# Editing a minibinder against a Big-1 domain-containing protein

The target is a Big-1 domain-containing protein from Enterobacteriaceae.

Target sequence: MQSIGYTPIQERANVGTQEINCIDFCVKEGDTPVGGLTLSFLCNGHARLSHTTQVTDKQGIARVYLASETKEDVSIKAFYYDRGELNFQYAIVNFI

Starting binder sequence: MLSEEVEERRRQEAINELKRLIARMFGGKGYIEAVRMLFSYIDRIPGLKYARQALRGIRKLESDPDFSIDEKLQVAAVLIRAVVRASRREQ

Structure prediction before any mutation:
Amino acid sequence: MQSIGYTPIQERANVGTQEINCIDFCVKEGDTPVGGLTLSFLCNGHARLSHTTQVTDKQGIARVYLASETKEDVSIKAFYYDRGELNFQYAIVNFI
Amino acid sequence: MLSEEVEERRRQEAINELKRLIARMFGGKGYIEAVRMLFSYIDRIPGLKYARQALRGIRKLESDPDFSIDEKLQVAAVLIRAVVRASRREQ
């Protein structure tokens, strides 16, 4: 049915920067992108997210940025509830 | 397929199981208020269909090893609120 995939723009990031550390989460049903869907985001560690929610575009993509001042591995999670199903996925970003 | 009486009985069973699962997942002393709030939302789930959807989602969440307990609490709150919201839109 529906699933969250992700396309990491950058899995390794430098601490102390506000440069582009982002993850694209993509929602598809089969091979068909799902637009207009609100994803929620969480992360662990000391990272900060640009958004706690984001709506997928026409290509089914919701992009979120994160920053950390700490050298750490951060697990960023995306999730949503739609049509009776809770779906979630996570990505790891290594802040160095 | 099910009478209204049977559906309501099944809904209550699912609600009770959902509450037991929530209490088990978040049984630590720092979660008492959050659990009480979740129970209040769970009580607002109006039908068997939505009670089962919430229960299925919480079971999936409980079994996941990559979410911390605090993260599971946040997802549970979002999920239960979303189920209630979806049930209102259908009515």
């Amino acid at each position: 049915m529906q699933s969250i995939g992700y396309t990491p723009i950058q899995e390794r990031a430098n601490v102390g920067t506000q440069e582009i550390n982002c993850i694209d989460f993509c929602v598809k049903e089969g091979d068909t992108p799902v637009g207009g869907l609100t994803l929620s985001f969480l992360c662990n560690g000391h990272a900060r997210l640009s958004h706690t929610t984001q709506v997928t575009d026409k290509q089914g993509i919701a992009r979120v940025y994160l920053a950390s001042e700490t050298k750490e591995d951060v697990s960023i999670k995306a999730f949503y509830y739609d049509r009776g199903e809770l779906n979630f996925q996570y990505a790891i970003v290594n802040f160095i | 397929m099910l009478s209204e009486e049977v559906e309501e009985r099944r809904r209550q069973e699912a609600i009770n199981e959902l509450k037991r699962l929530i209490a088990r997942m978040f049984g630590g002393k720092g979660y008492i208020e959050a659990v009480r709030m979740l129970f209040s939302y769970i009580d607002r789930i109006p039908g068997l269909k939505y009670a089962r959807q919430a229960l299925r989602g919480i079971r999936k969440l409980e079994s996941d090893p990559d979410f911390s307990i605090d993260e599971k609490l946040q997802v549970a709150a979002v999920l239960i609120r979303a189920v209630v919201r979806a049930s209102r839109r259908e009515q």

All structures and outcomes here were computed, not measured, and real binding may differ.

## Mutant 1: F67E, E71R

Against the starting design, our first incumbent, F67E and E71R were predicted to leave a much poorer binder. The binder's loop residue Phe67 had rested against target Lys77 and Phe88, while Glu71, on helix 4, touched target Leu42 and formed a salt bridge with Lys77. The mutant could not be placed reliably on the target. Losing an aromatic ring and facing a lysine with another positive charge could each have hurt.

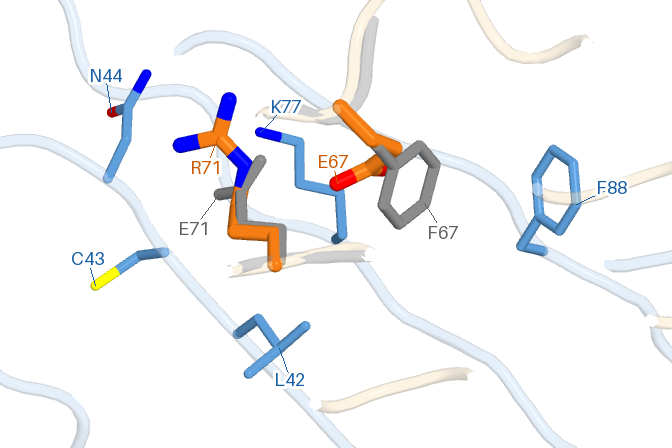
E71R and F67E, overlaid on the earlier pose near target Leu42, Lys77 and Phe88, with old side chains gray, new ones orange and target residues blue. Here and below, any dashes link polar atoms that lie close in one sampled model; the text counts only contacts that most of the models share.

## Mutant 2: K60A, L61G, D64Q, D66H

With K60A, L61G, D64Q and D66H applied, contact with the target was expected to weaken sharply. On helix 3, binder Lys60 had hydrogen-bonded to the target's Leu86 backbone and leaned on Phe88; Leu61 only grazed those two. In the binder's loop, Asp64 had also met Phe88, and Asp66 had bonded to target Lys77 and Tyr90. No dependable binding position emerged, perhaps because so much support around Phe88 changed at once.

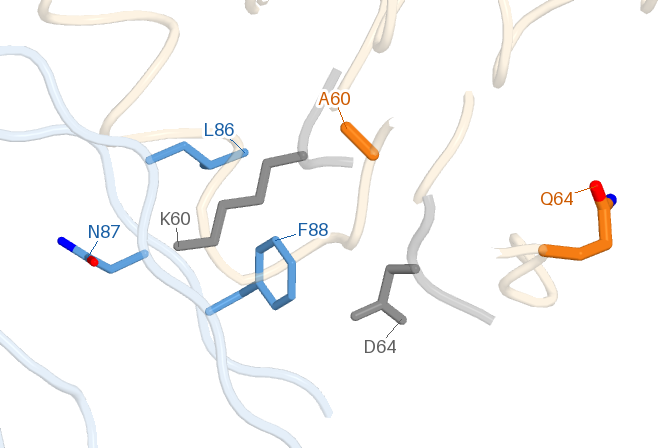
K60A and D64Q, overlaid on the earlier pose beside target Leu86, Asn87 and Phe88.

## Mutant 3: D64W, V83Y

D64W and V83Y likely disfavored complex formation, and heavily. Binder Trp64 reached beyond target Phe88 to Phe79, Leu86 and Asn87, and Tyr83, on helix 4, kept the valine's contact with target Tyr81. But binder Gln53 and Arg56 lost their hydrogen bonds to the target, and Lys60 came off Phe88. The bulky rings may have won their contacts by unseating helix 3.

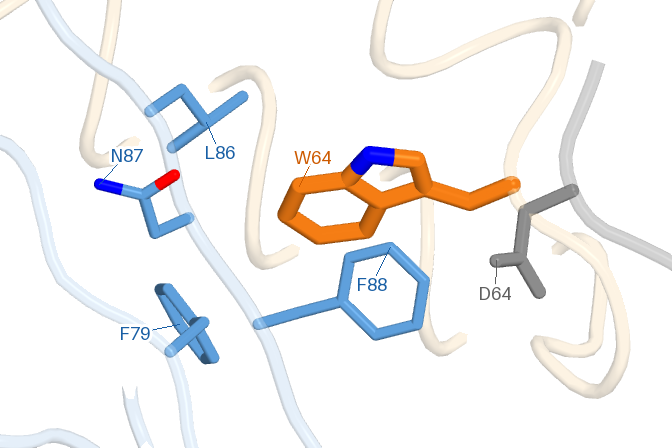
D64W with target Phe79, Leu86, Asn87 and Phe88.

## Mutant 4: R56K, G57F, A82N, V83S

Placed in the incumbent, R56K, G57F, A82N and V83S shifted predicted binding far downward. Binder Arg56 had bonded to the target's Gly84 backbone and paired with Glu85, while Gly57 brushed target Leu86. Binder Ala82 and Val83 had lain against target Tyr81. The mutant's position was uncertain, but crowding at 57 and polar groups against the tyrosine ring were both plausible costs.

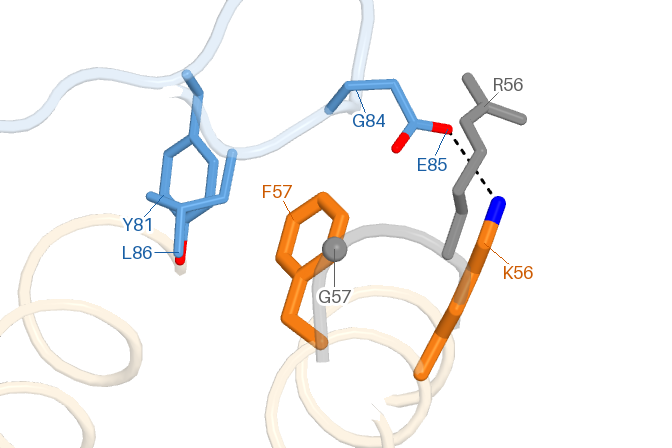
G57F and R56K near target Tyr81, Gly84, Glu85 and Leu86.

## Mutant 5: F67E, A86T

The prediction for F67E with A86T was strongly affinity-reducing, with no trustworthy arrangement of the complex. Binder Ala86, on helix 4, had only skimmed target Tyr81, so suspicion fell on Phe67, now replaced in two failed mutants. A carboxylate is a poor substitute for a ring that covers target Phe88 and the side chain of Lys77.

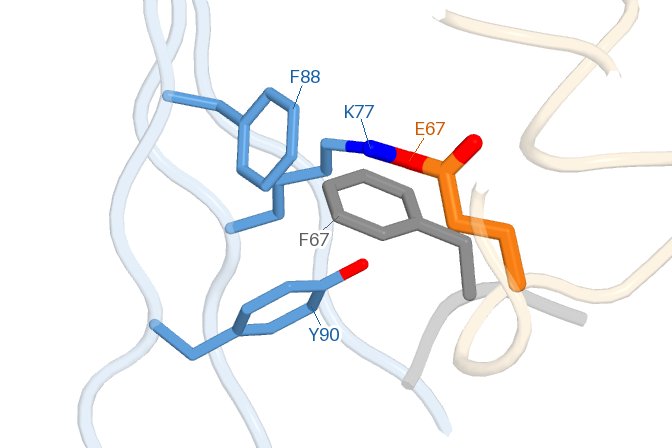
F67E among target Lys77, Phe88 and Tyr90.

## Mutant 6: D66K, L79A

Set against the incumbent, the D66K and L79A mutant was far inferior in modelled binding. Binder Lys66 still touched target Tyr90, but gone were the aspartate's hydrogen bond to that residue and the bond from its backbone to target Lys77. On helix 4, Leu79 had covered target Tyr81 and Leu86, whereas alanine hardly reached Tyr81. Either loss could have mattered.

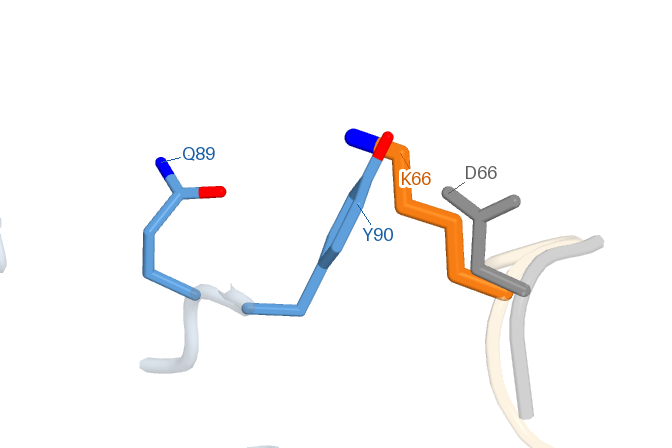
D66K beside target Gln89 and Tyr90.

## Mutant 7: G28A, S40G, Y41L, A51V

G28A, S40G, Y41L and A51V were predicted to leave the binder about as good as the incumbent. These positions, spread over a loop and helices 2 and 3, had no lasting contact with the target before or after, which probably explained the tolerance. The edits were not kept.

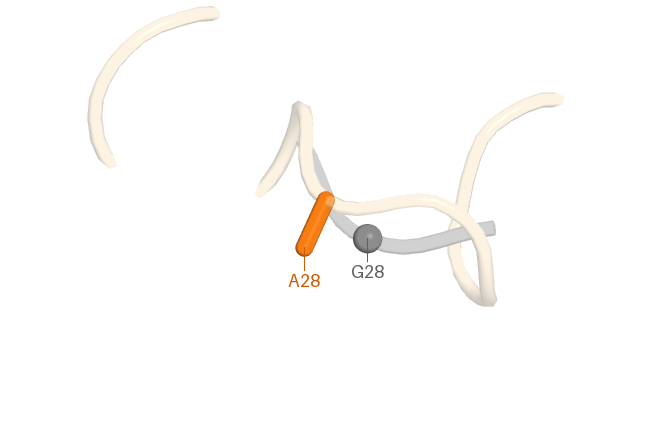
G28A, with no target residue near enough to be drawn.

## Mutant 8: Y50G, L61Y, V75Q, A86D

When Y50G, L61Y, V75Q and A86D were applied, the interface was expected to weaken greatly. Binder Tyr50 had been away from the target, and Leu61 and Ala86 at its fringe, but Val75 on helix 4 had nestled against target Phe79 and Leu86. A polar amide would suit that greasy patch badly, though without a reliable model of the complex this remained a guess.

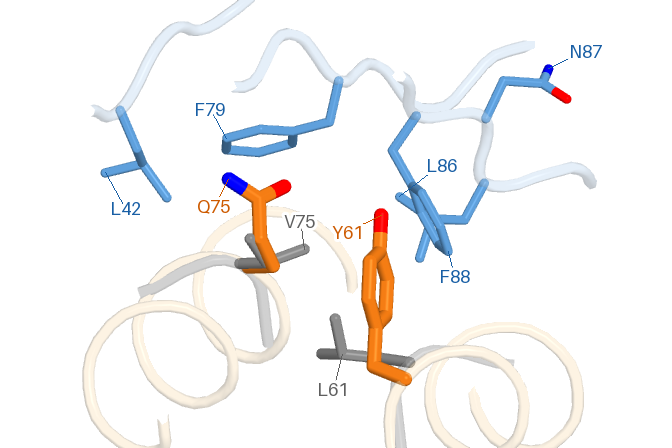
V75Q and L61Y, overlaid on the earlier pose near target Phe79, Leu86 and Phe88.

## Mutant 9: R81P, V83I

R81P and V83I likely left complex formation about where it was. Binder position 81 had no regular target contact as arginine or proline, although proline can strain a helix. Ile83 preserved the valine's branched, nonpolar contact with target Tyr81, while binder Ala82 slipped off that ring. The incumbent stayed.

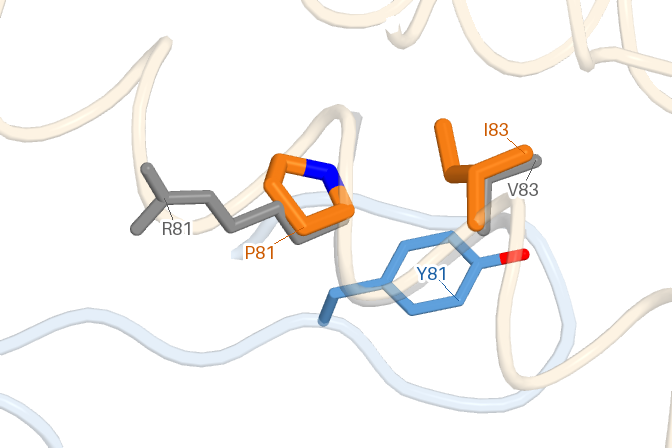
V83I and R81P beside target Tyr81.

## Mutant 10: Q74M, V83A

Introducing Q74M and V83A moved computed binding steeply in the unfavorable direction. Both sat on the binder's helix 4, where Gln74 had touched target Leu42 and Val83 had touched Tyr81. The mutant found no convincing placement. Methionine would seem a reasonable partner for leucine, so thinner coverage of Tyr81 was a tempting explanation, but the edits were not separated.

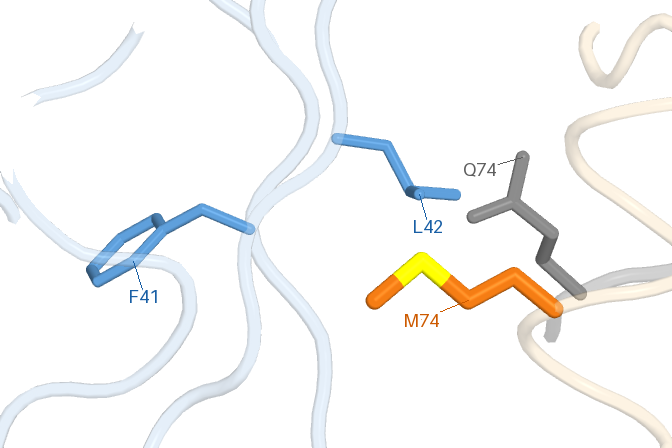
Q74M near target Phe41 and Leu42.

## Mutant 11: Q53M, D66E

Q53M with D66E came out as markedly affinity-reducing in the prediction. On helix 3, Met53 stayed against target Gly84 but could not replace the glutamine's hydrogen bond to Tyr81. Binder Glu66 still met target Tyr90, yet lost the hydrogen bonds to both it and Lys77, and binder Gln74 left target Leu42. Preserving the charge at 66 had not preserved its interactions.

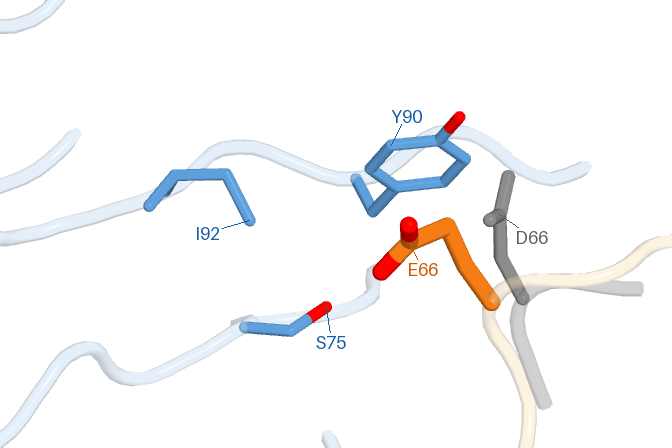
D66E with target Ser75, Tyr90 and Ile92.

## Mutant 12: G57S, D66M

Compared with the incumbent, the G57S and D66M mutant was superior in predicted binding. Binder Ser57 lightly touched target Tyr81, Gly84 and Glu85, as well as the Leu86 that glycine had brushed. Met66 gave up the hydrogen bond to target Tyr90 but lay against it and, unlike lysine or glutamate, kept the backbone bond to Lys77. Binder Leu79 lost touch with target Leu86.

Methionine may have suited the aromatic ring, and serine may have steadied helix 3 or filled a small gap. Both edits went forward in the new incumbent.

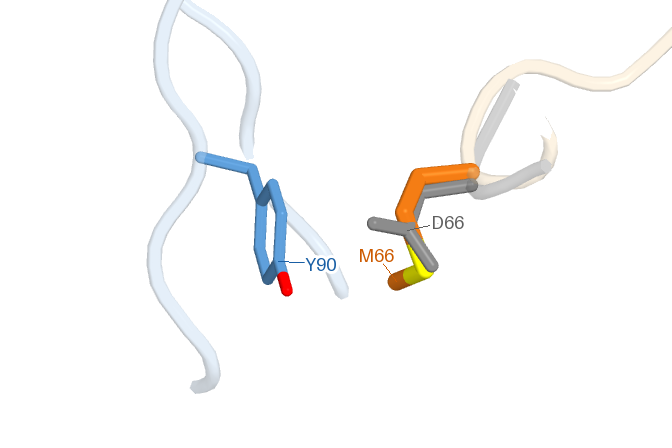
D66M beside target Tyr90.

## Mutant 13: V75T, V83I

Against the new incumbent, V75T and V83I were predicted to yield a far poorer binder. Binder Ile83 still touched target Tyr81, while Thr75 kept target Phe79 but lost Leu86. Since V83I had been tolerated in mutant 9, V75T was the likelier cause: it swapped a methyl for a hydroxyl in a hydrophobic spot.

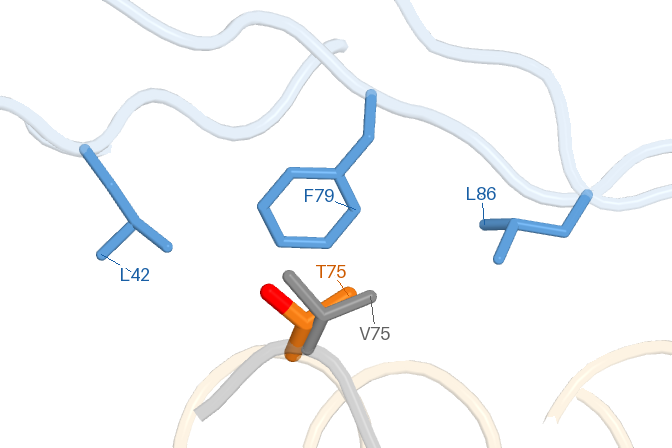
V75T with target Leu42, Phe79 and Leu86.

## Mutant 14: E71V, Q74L, V78N, V83W

With E71V, Q74L, V78N and V83W, the hold on the target was expected to loosen severely. These edits rewrote much of helix 4's binding face, which had met target Leu42, Lys77, Phe79 and Tyr81, and no credible complex resulted. Valine at 71 could not form the Lys77 salt bridge, and Asn78 offered an amide where valine had met Phe79. Either might have contributed.

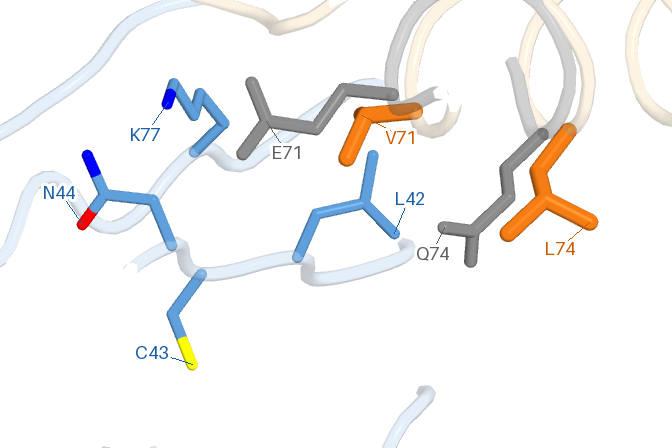
E71V and Q74L, overlaid on the earlier pose near target Leu42, Asn44 and Lys77.

## Mutant 15: Q53R, D64N, V75L, A82E

Q53R, D64N, V75L and A82E likely worked strongly against complex formation. Binder Arg53 traded target Tyr81 and Gly84 for a bond to the Arg83 backbone. Asn64 added target Tyr90 to its Phe88 contact, and Leu75 and Glu82 kept their predecessors' partners. Elsewhere on the binder, Met66 reached target Ile92, but Arg56 lost its bond to Gly84, Val78 left Phe79, and Val83 moved from Tyr81 to Gly84. The larger side chains may have pushed the helices out of register.

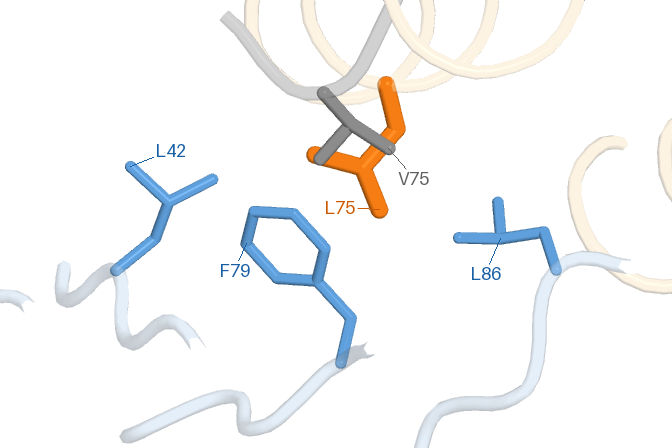
V75L with target Leu42, Phe79 and Leu86.

## Mutant 16: G27L, Q53H, S63R, V75T

In the incumbent, G27L, Q53H, S63R and V75T gave a large unfavorable shift in predicted binding. Binder positions 27 and 63 stayed clear of the target, and His53 kept the hydrogen bond to target Tyr81 while also resting on it and Gly84. Thr75 again lost target Leu86, although binder Leu79 regained it. The repeat strengthened the case against threonine at 75.

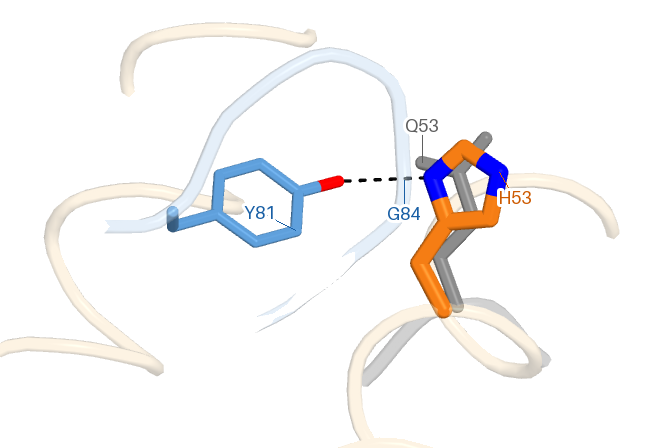
Q53H beside target Tyr81 and Gly84.

## Mutant 17: R56K, K60N

R56K with K60N was computed to be sharply affinity-reducing, and its position on the target was unresolved. Binder Arg56 and Lys60 had tied helix 3 to the target backbone at Gly84 and Leu86. Lysine lacks arginine's broad hydrogen-bonding head, and asparagine is much shorter than lysine, so both ties may have failed.

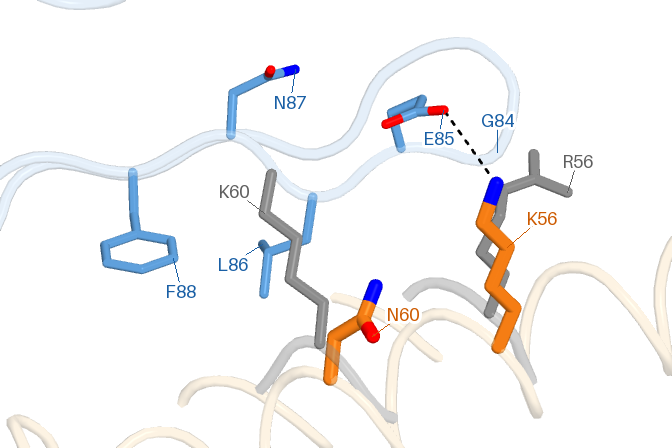
K60N and R56K along target Gly84, Glu85, Leu86 and Phe88.

## Mutant 18: R56G, A82D

Next to the incumbent, the R56G and A82D mutant had greatly inferior predicted binding. Binder Gly56 had no side chain to reach the target's Gly84 backbone, and binder Asp82 only grazed the Tyr81 ring that alanine had sat against. Binder Leu79 recovered target Leu86, evidently too little to compensate.

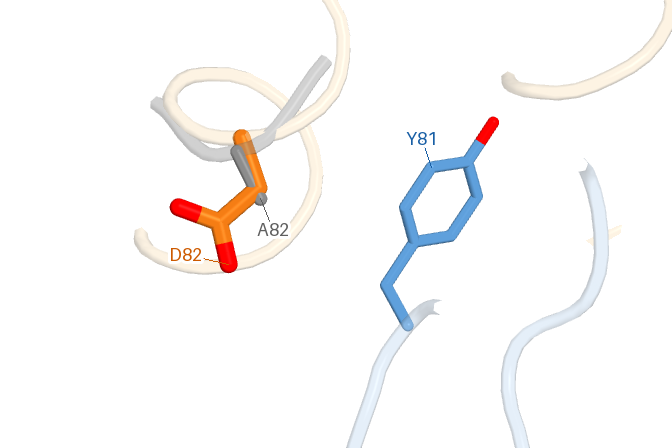
A82D beside target Tyr81.

## Mutant 19: R20A, D64E, I80L, A86E

R20A, D64E, I80L and A86E were predicted to make a better binder than the incumbent. Binder positions 20, on helix 1, and 80, on helix 4, remained off the interface, and Glu64 kept the contact with target Phe88. Binder Glu86 came to rest on target Tyr81, which the incumbent's alanine had not steadily touched, but also approached the like charge of target Asp82. Extra coverage of Tyr81 may have helped, though no edit was isolated. All four were kept.

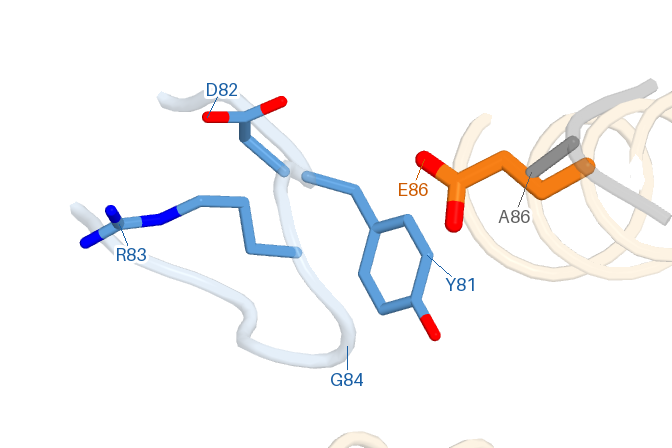
A86E with target Tyr81, Asp82, Arg83 and Gly84.

## What this target wants

Mutant 19 was the best design overall, with a confidently modelled interface and better predicted binding than the start. It carried R20A, G57S, D64E, D66M, I80L and A86E.

Final binder sequence: MLSEEVEERRRQEAINELKALIARMFGGKGYIEAVRMLFSYIDRIPGLKYARQALRSIRKLESEPMFSIDEKLQVAAVLLRAVVRESRREQ

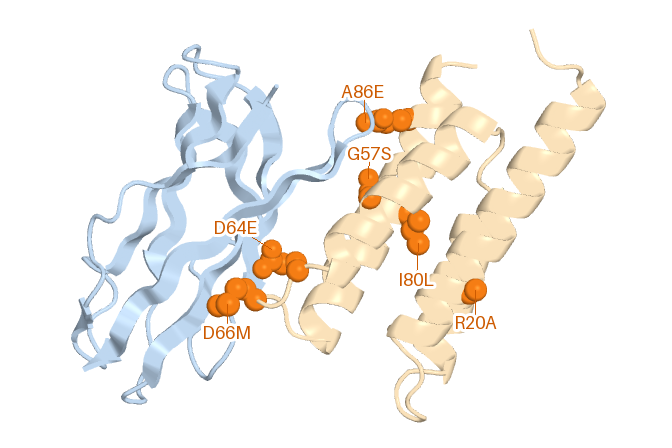
The whole final complex, with the target pale blue, the binder pale orange and side chains that differ from the start as orange spheres.

Every mutant combined edits, so these preferences are inferences. The predictions favored a largely nonpolar helix 4 lying across the target's strands: binder Val75 on Phe79 and Leu86, Val78 on Phe79, and Leu79, Ala82 and valine or isoleucine at 83 around Tyr81. At its edges, Glu71 paired with target Lys77, Gln74 met Leu42, and Glu86 reached Tyr81.

On helix 3 they favored polar side chains with the right reach: Gln53 for target Tyr81, Arg56 for the Gly84 backbone and Glu85, and Lys60 for the Leu86 backbone, with a small residue at 57. In the loop they favored Phe67 and an acidic residue at 64 against target Phe88, and Met66 on Tyr90 with its backbone bond to Lys77 intact.

The predictions argued against polar residues at binder position 75, shortening Arg56 or Lys60, removing the ring at 67 or the negative charge at 71, and adding bulk that gains local contacts while breaking the hydrogen bonds of helix 3.